Mutation by mutation through an antibody Fv against a bacterial PilT domain protein

The target is a bacterial PilT domain protein with this sequence: MRYLLDTHALLWWLNDHPDLSSAARELIIDEKNDIYVSAASAWEIATKHKKGKLPTAISVLPNFSEVVQENGFADLPITSAHMVRSVLLPGIHQDPFDRILAAQAIIEDMALISIDEKMAPLGVITRW

The starting Fv is: VH: QVQLQESGPGLVKPSETLSLTCTVSGFSMRIGAYHWVRQAPGKGLEWLGVIYRRGNTKYNTPFTSRLTISVDTSKNQFSLKLSSVTAADTAVYYCARSFLSVIYHWGQGTLVTVSS VL: EIVLTQSPDFQSVTPKEKVTITCRASQSVLSQLHWYQQKPDQSPKLLIKHATELVSGIPSRFSGSGSGTDFTLTINSLEAEDAATYYCQQTFLFPRTFGQGTKLEIK

Predicted complex (target, then binder):
């Protein structure tokens, strides 16, 4: 199965955080699953850290690509099709990073690992 | 607990290939990065290179022509080959495991002597 | 390549004293600097990660400070068991590099 991590799920995995559900953790650990990390999550983490949020991001930002490789995850680049779709998605969800992730998951035929119930109005399949 | 153990010959002749294996136990090699670090007698630590479970590597610049690091996740092992050795390659060789770029686990080290 | 220069190379110290070891990077490494302790005939042991974070199980007399290019490891009340060589390591860029080491001996 192909799964895209939302940004919080990625950070919770990297920090072994208890808010990552046992079901989500089992999906990430299962080597039969292909786990993807979007460039949008890299940008979200960097942007929020620069604004004084996500102080723990200093441990991952300088070596983000290495961190992805350490976990056996695949990088997911952003295309123009992803960006256009993210704007055109239905729903009232305002966070541009979440809209990009939803668009990518829909276009690339992936389920999104996310606790966020605001993702459903965007038309993406979620797991948690 | 994660444990790392180096194995291989302790004596290697000049111009030959130094070959070591690190066996990882207590954890699957699916997570983390796997390093070789050496320490010449009485000297400091020298980072040689790193491999990830998918086979990607990074090597320290002086070693790019002589060093090969490989991984066999089915055996929970990674290895070092250093070709064309000289007396300058005599050192204790450590294998190590990092996560988020920080080395948490070191092997006990194995001395390799390059001598005729 | 990022060169890490430690100071001093060697220090003979009296128990209970405060000890300060410095590590200077040839360019900024942000907070991607880590400290290791190596006792004679042993493997290195992680003490401090990301410049300031004390690792679980390490005595509270150890602390780290700094960012960018200038970093400090402090031992606030030296104990005999702290006789060892201390290394800083940067993980900001490849290749990874270590400082040359600082050896502490007990008087």
């Amino acid at each position: 199965m192909r799964y895209l991590l939302d940004t919080h799920a990625l950070l919770w995995w990297l920090n072994d955080h208890p808010d990552l559900s046992s079901a989500a953790r089992e999906l990430i650990i299962d080597e039969k699953n292909d786990i993807y990390v979007s460039a949008a999550s890299a940008w979200e983490i960097a942007t929020k850290h620069k604004k004084g949020k996500l102080p723990t991001a200093i441990s991952v930002l300088p070596n983000f690509s290495e961190v992805v490789q350490e976990n056996g995850f695949a990088d997911l680049p952003i295309t123009s099709a992803h960006m256009v779709r993210s704007v055109l998605l239905p729903g009232i969800h305002q966070d541009p990073f979440d809209r990009i992730l939803a668009a990518q998951a829909i276009i690339e035929d992936m389920a999104l690992i996310s606790i966020d119930e605001k993702m459903a109005p965007l038309g993406v399949i979620t797991r948690w | 607990q994660v444990q790392l153990q180096e194995s291989g010959p302790g004596l290697v002749k000049p111009s030959e290939t130094l070959s070591l294996t690190c066996t990882v136990s207590g954890f699957s090699m699916r997570i983390g990065a796997y390093h070789w670090v050496r320490q010449a007698p009485g000297k400091g630590l020298e980072w040689l290179g790193v491999i990830y479970r998918r086979g990607n590597t990074k090597y320290n610049t002086p070693f790019t022509s002589r060093l090969t690091i490989s991984v066999d996740t089915s055996k929970n092992q990674f290895s070092l080959k250093l070709s064309s050795v000289t007396a300058a390659d005599t050192a204790v060789y450590y294998c190590a495991r990092s996560f988020l770029s920080v080395i948490y686990h070191w092997g006990q080290g194995t001395l390799v002597t390059v001598s005729s | 390549e990022i060169v890490l220069t430690q100071s001093p190379d060697f220090q003979s110290v009296t128990p209970k004293e405060k000890v300060t070891i410095t590590c200077r990077a040839s360019q900024s490494v942000l907070s991607q600097l880590h400290w290791y302790q190596q006792k004679p005939d042993q493997s290195p042991k992680l003490l401090i990660k990301h410049a300031t974070e004390l690792v679980s199980g390490i005595p509270s007399r150890f602390s780290g400070s700094g960012s960018g290019t200038d970093f400090t490891l402090t031992i606030n009340s030296l104990e005999a068991e702290d006789a060892a060589t201390y290394y800083c390591q940067q993980t900001f860029l490849f290749p990874r590099t270590f400082g040359q080491g600082t050896k502490l001996e007990i008087k």

The site centres on a mostly helical stretch of the target from Ser59 to Gly72, with Glu31 contributing from a separate loop. VH covers the end around Gln69, Glu70 and Asn71, VL covers Ser59, Pro62 and Asn63, and both reach Glu66. All structures and binding effects here are computed predictions, and none has been measured.

Binder residues carry a VH or VL label, and unlabelled residues belong to the target. Numbering runs sequentially along each chain, without an antibody scheme. Each round mutates the best design so far, which I call the incumbent.

1. The way I see it, VH Phe99 to Tyr is a predicted gain for binding. The phenylalanine, in CDR-H3, only grazes target Leu14, Glu70 and Asn71, whereas tyrosine rests against Asn71 and hydrogen bonds to it. VH Asn56 also settles against Gln69. The likely benefit is that the hydroxyl gives the ring a way to engage a polar neighbour. This variant becomes the incumbent.

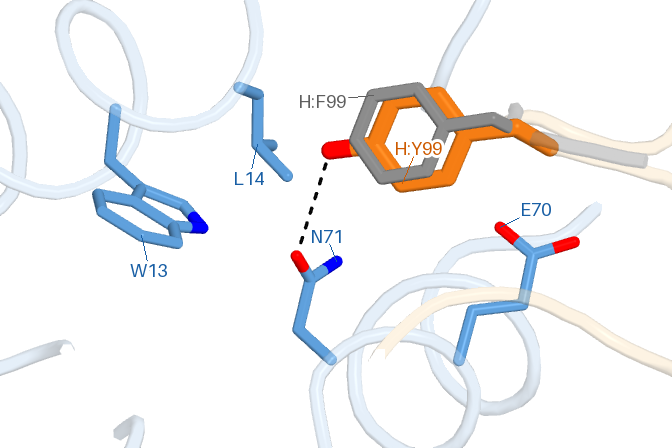
VH Phe99 to Tyr, with the old side chain in gray, the new one in orange, and target Trp13, Leu14, Glu70 and Asn71 in blue. These views use one predicted model apiece and draw its polar contacts as dashes; the discussion ignores those that don't recur across predictions.

2. The affinity prediction for VH Gly32 to Pro is a steep decline from the incumbent. This CDR-H1 glycine makes a backbone-to-backbone hydrogen bond with Glu70. Proline has no amide hydrogen, restricts the backbone and adds bulk, any of which could spoil so close an approach. The mutant cannot be placed reliably on the target, so the cause remains an inference. Glycine stays.

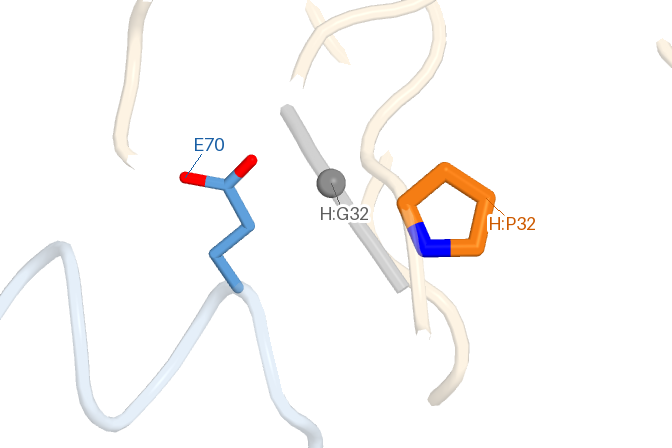
VH Gly32 to Pro, shown with target Glu70.

3. In terms of binding the target, VH Leu100 to His is expected to leave the binder on par with the incumbent. Both residues lie against Val67 from CDR-H3 and hydrogen bond to Glu70 through their backbone. Histidine also reaches Leu14 and Val60. Elsewhere, VL Gln32 bonds to Asn63 and VL Arg96 pairs with Glu66, while VH Asn56 loses its packing against Gln69. The cost of burying a polar ring may offset the wider contact, and leucine is kept.

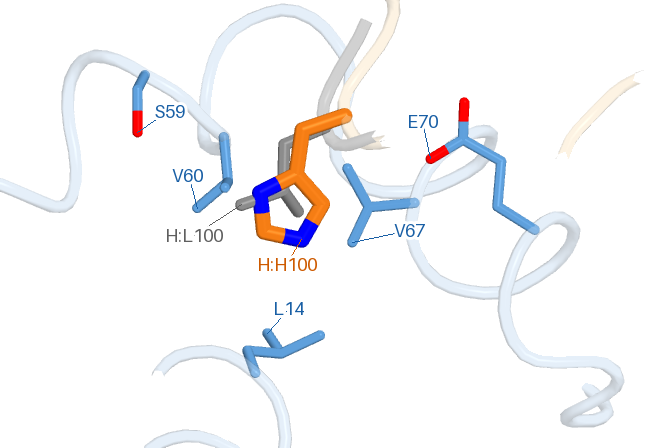
VH Leu100 to His among target Leu14, Ser59, Val60, Val67 and Glu70.

4. I read VH Ser101 to His as a non-event for predicted binding. In the incumbent, this CDR-H3 serine hydrogen bonds to Asn63. Histidine leans on Asn63 instead and bonds to the backbone of Ser59 and Pro62, keeping its own backbone bond to Glu70. VH Ile31 shifts from Asn71 to Trp13, and VL Phe92 gains a backbone bond to Asn63. It looks like an even trade, and the incumbent stands.

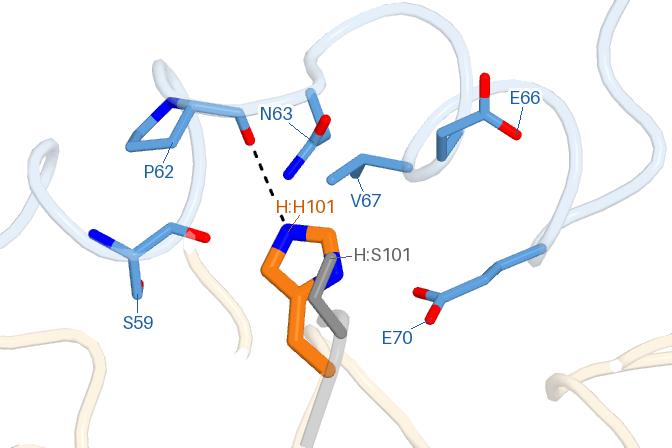
VH Ser101 to His with target Ser59, Pro62, Asn63, Glu66, Val67 and Glu70.

5. For VH Ser101 to Val, the computed affinity is an improvement over the incumbent. Valine gives up the hydrogen bond to Asn63 but fits against both Asn63 and Glu66, with the backbone bond to Glu70 intact. Across in VL, contacts form between VL Leu30 and Pro62, VL Gln32 and Asn63, and VL Arg96 and Glu66. VH Ala33 and VH Asn56 lose their packing against Glu70 and Gln69, respectively. My inference is that a compact, branched side chain fills this space better than serine or histidine. Valine is carried forward.

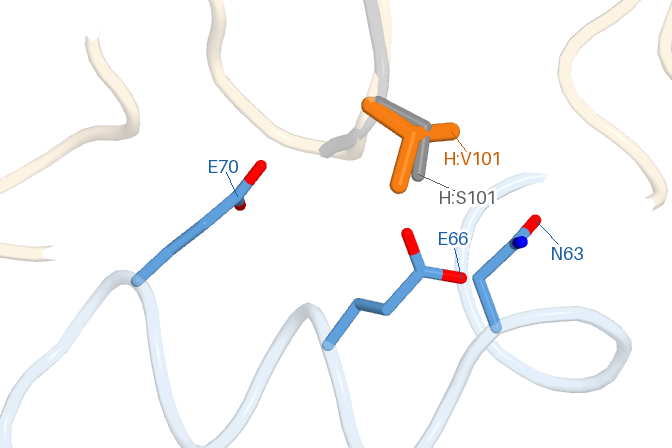
VH Ser101 to Val beside target Asn63, Glu66 and Glu70.

6. As far as modelled binding goes, VH Ser98 to Asn leaves the design level with the incumbent. Serine at this CDR-H3 position only brushes Glu70, and asparagine does the same. The longer polar side chain finds no new partner, so I see little for it to contribute. Serine remains.

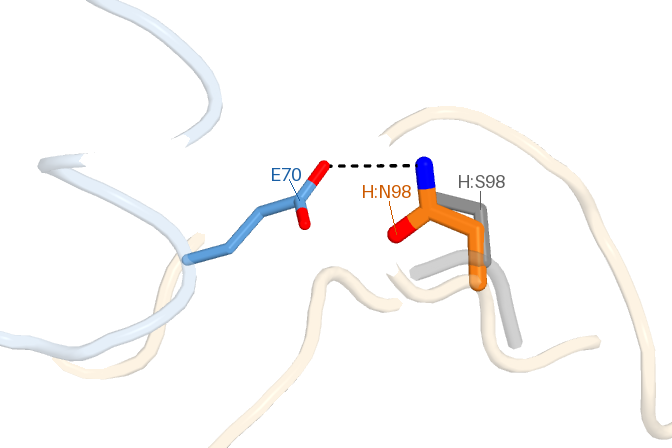
VH Ser98 to Asn near target Glu70.

7. To my eye, VH Tyr52 to Phe makes no real difference to predicted binding. The CDR-H2 tyrosine lies across Gln69 and Glu70, and phenylalanine keeps both contacts while adding Glu66. The tyrosine hydrogen bonds to Glu66 in the starting design but not in the incumbent, which may be why its hydroxyl is dispensable. The mutation is not adopted.

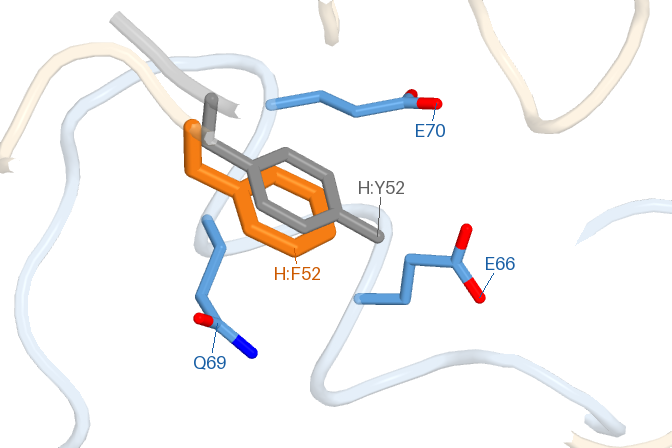
VH Tyr52 to Phe with target Glu66, Gln69 and Glu70.

8. The affinity prediction for VL His50 to Ser shows no departure from the incumbent. The CDR-L2 histidine touches Ser59, while the shorter serine has no lasting contact with the target. Meanwhile VH Ala33 regains its contact with Glu70, and VH Ser98 hydrogen bonds to that glutamate. Either these compensate or the Ser59 contact is worth little. Histidine stays.

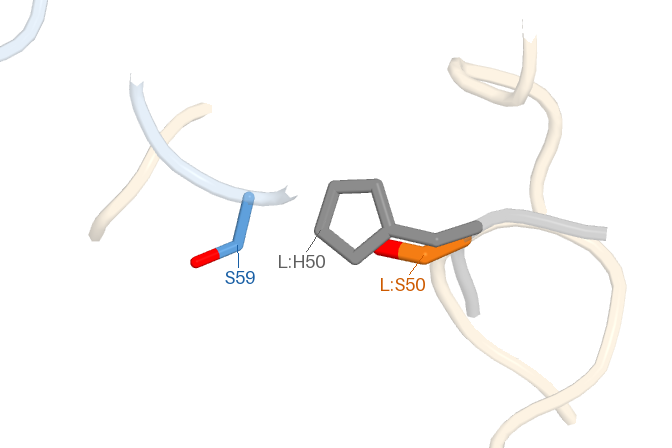
VL His50 to Ser next to target Ser59.

9. In terms of predicted binding, VL Thr91 to Ser puts the binder on equal footing with the incumbent. This CDR-L3 residue hydrogen bonds to Asn63 through its backbone in both versions. Removing a side-chain methyl leaves that bond available, which probably explains the tie. Threonine is retained.

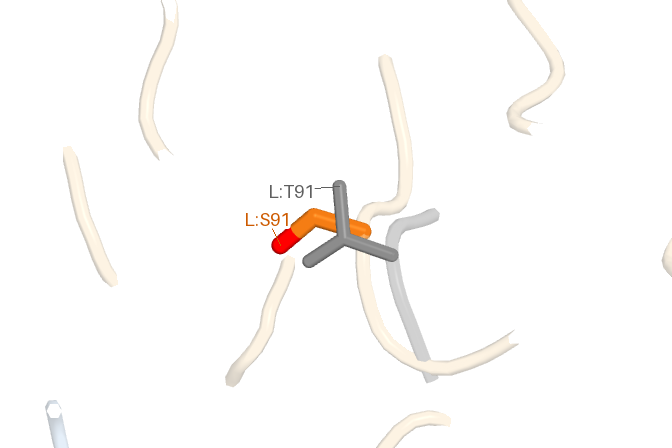
VL Thr91 to Ser, with no target residue close enough to be drawn.

10. As I see it, VH Ile31 to Asn is neutral for computed binding. The CDR-H1 isoleucine sits against Trp13 in the incumbent, whereas asparagine sits against Asn71, and VH Arg54 picks up packing with Gly72. You might expect a penalty for giving up a hydrophobic contact with tryptophan, but this one seems replaceable. The incumbent keeps isoleucine.

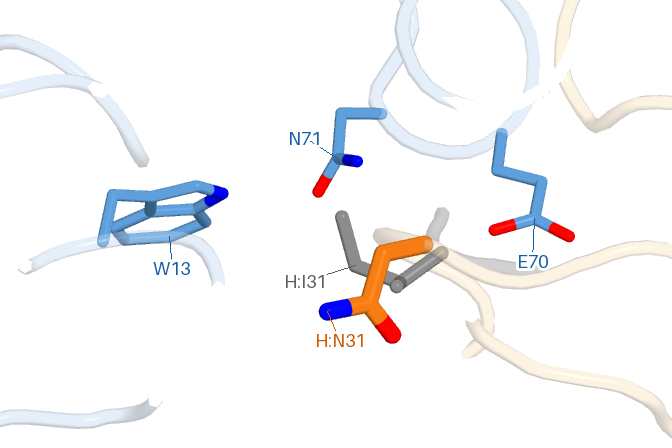
VH Ile31 to Asn with target Trp13, Glu70 and Asn71.

11. For VL Ser31 to Ala, modelled affinity is about that of the incumbent. Neither residue makes a persistent contact with the target from this spot in CDR-L1. The hydroxyl apparently has no job at the interface, and the design stays as it is.

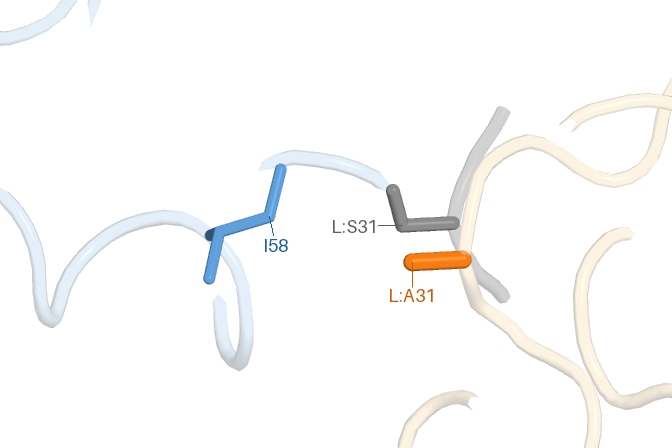
VL Ser31 to Ala, shown with target Ile58.

12. Against this target, VH Ile31 to Leu is expected to bind about as well as the incumbent. Leucine preserves the Trp13 contact and also reaches Asn71. Together with round 10, this suggests a tolerant position, since touching either residue or both gives much the same result. Isoleucine stays again.

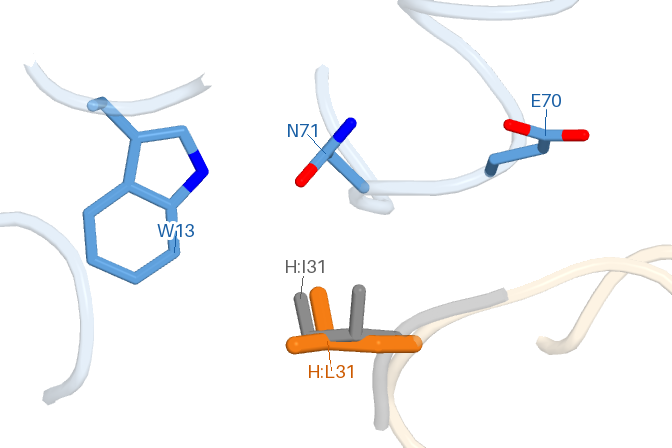
VH Ile31 to Leu beside target Trp13, Glu70 and Asn71.

13. My reading of VH Leu100 to His, now with VH Val101 next door, is another predicted non-event. Histidine keeps the Val67 contact and the backbone bond to Glu70, and it adds Leu14. VH Ala33 and VH Ser98 also pick up contacts with Glu70. In both backgrounds, then, histidine touches more of the target with no clear computed benefit. Leucine remains.

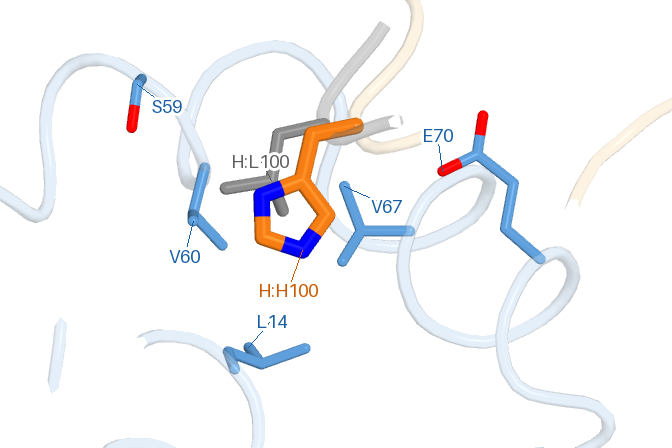
VH Leu100 to His with target Leu14, Ser59, Val60, Val67 and Glu70.

14. Predicted affinity for VH Asn56 to Lys does not depart from the incumbent. The CDR-H2 asparagine hydrogen bonds to Gln69, which lysine only skims, and VH Arg54 gains packing against Gly72. An exposed hydrogen bond competes with water and can be cheap to lose, as may be the case here. The new positive charge finds no salt bridge despite the site's glutamates. Asparagine is kept.

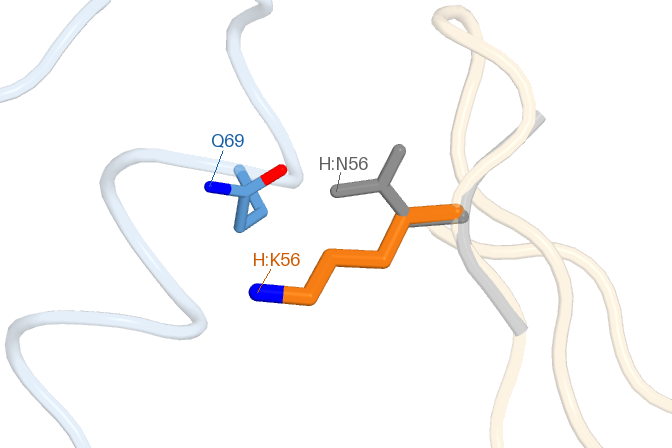
VH Asn56 to Lys near target Gln69.

15. In terms of modelled binding, VL Arg96 to His is a match for the incumbent. The salt bridge from CDR-L3 to Glu66 becomes a hydrogen bond. VH Tyr99 gains contact with Glu70, and VH Arg54 swaps its hydrogen bond to the Gly72 backbone for packing. A polar partner for Glu66 seems sufficient here, even without a full charge. Arginine stays.

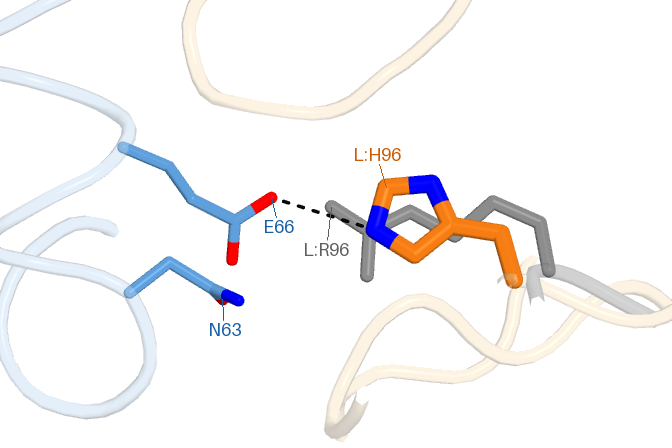
VL Arg96 to His with target Asn63 and Glu66.

16. I would call VH Arg30 to Asn a wash for predicted binding. The CDR-H1 arginine lies along Ile29 and Glu31 and hydrogen bonds to the Ile29 backbone. Asparagine replaces all that with a hydrogen bond to Glu31, while VH Arg53 and VH Arg54 close in on Gly72. This edge of the site appears to accept either arrangement, and the incumbent is unchanged.

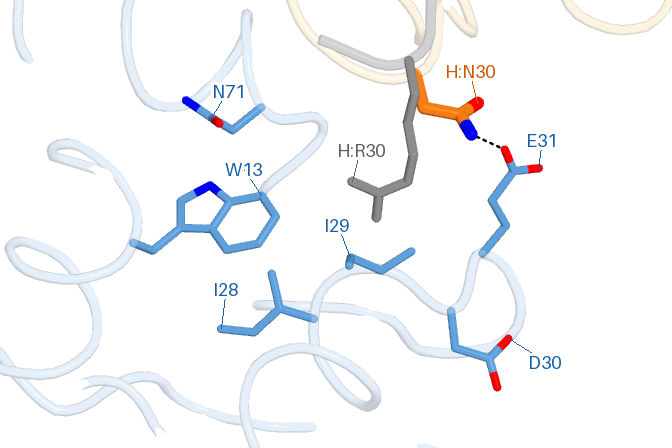
VH Arg30 to Asn among target Trp13, Ile28, Ile29, Asp30, Glu31 and Asn71.

17. The affinity prediction for VH Arg53 to Pro is an improvement over the incumbent. This CDR-H2 arginine bonds to the Gly72 backbone in the starting design but has no stable target contact by now. Proline nestles against Glu70, and packing also appears between VH Ala33 and Glu70 and between VH Tyr52 and Glu66. VH Arg54 trades its hydrogen bond to Gly72 for packing, and VH Arg30 loses its packing against Ile29. Plausibly the ring supplies a close contact and stiffens the loop in a useful shape. Proline is adopted.

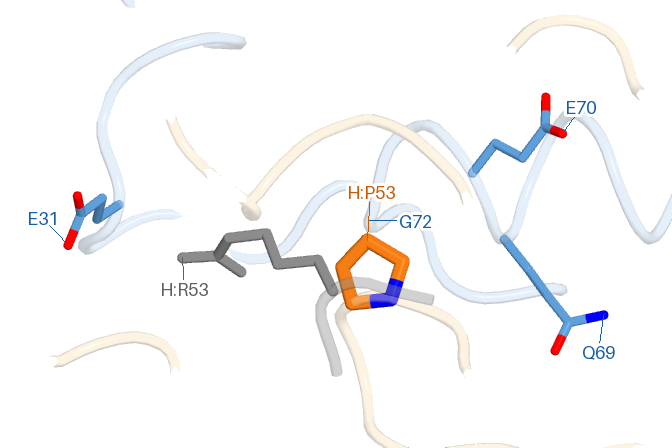
VH Arg53 to Pro with target Glu31, Gln69, Glu70 and Gly72.

The best design overall combines VH Phe99 to Tyr, VH Ser101 to Val and VH Arg53 to Pro. It is predicted to bind far better than the start, though confidence in its modelled interface is only moderate.

Its sequence is: VH: QVQLQESGPGLVKPSETLSLTCTVSGFSMRIGAYHWVRQAPGKGLEWLGVIYPRGNTKYNTPFTSRLTISVDTSKNQFSLKLSSVTAADTAVYYCARSYLVVIYHWGQGTLVTVSS VL: EIVLTQSPDFQSVTPKEKVTITCRASQSVLSQLHWYQQKPDQSPKLLIKHATELVSGIPSRFSGSGSGTDFTLTINSLEAEDAATYYCQQTFLFPRTFGQGTKLEIK

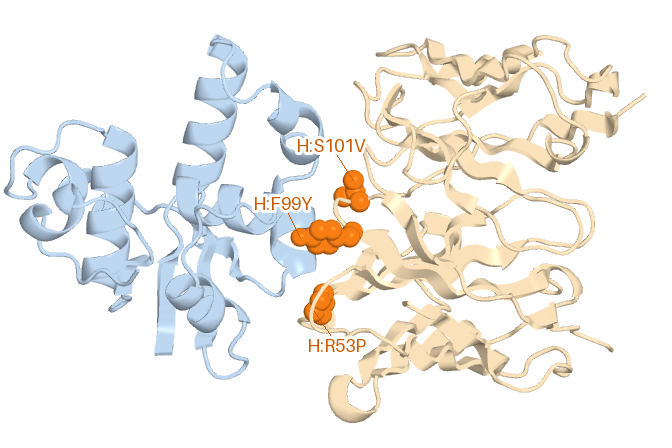
The whole final complex, with the target in pale blue, the binder in pale orange and the side chains that differ from the start as orange spheres.

So what does this target want? The predictions favor a close fit around Glu70, which makes hydrogen bonds with the backbones of VH Gly32, VH Leu100 and VH Val101. Around that core, they prefer a tyrosine at VH 99 that can bond to Asn71, a compact valine at VH 101 against Asn63 and Glu66, and a proline at VH 53 against Glu70. Either tyrosine or phenylalanine serves at VH 52, and either leucine or histidine covers Val67 from VH 100. VL completes the interface around Pro62 and Asn63, with arginine or histidine at VL 96 as a polar partner for Glu66.

The mutation the predictions warn against is proline at VH 32, where I would keep glycine. They offer little reward for the substitutions tried at VH 30, 31, 56 and 98 or at VL 31, 50 and 91. Nor do they reward extra contacts or positive charge as such. Although the site is acidic, the computed gains come from uncharged side chains that fit closely along the target from Asn63 to Asn71.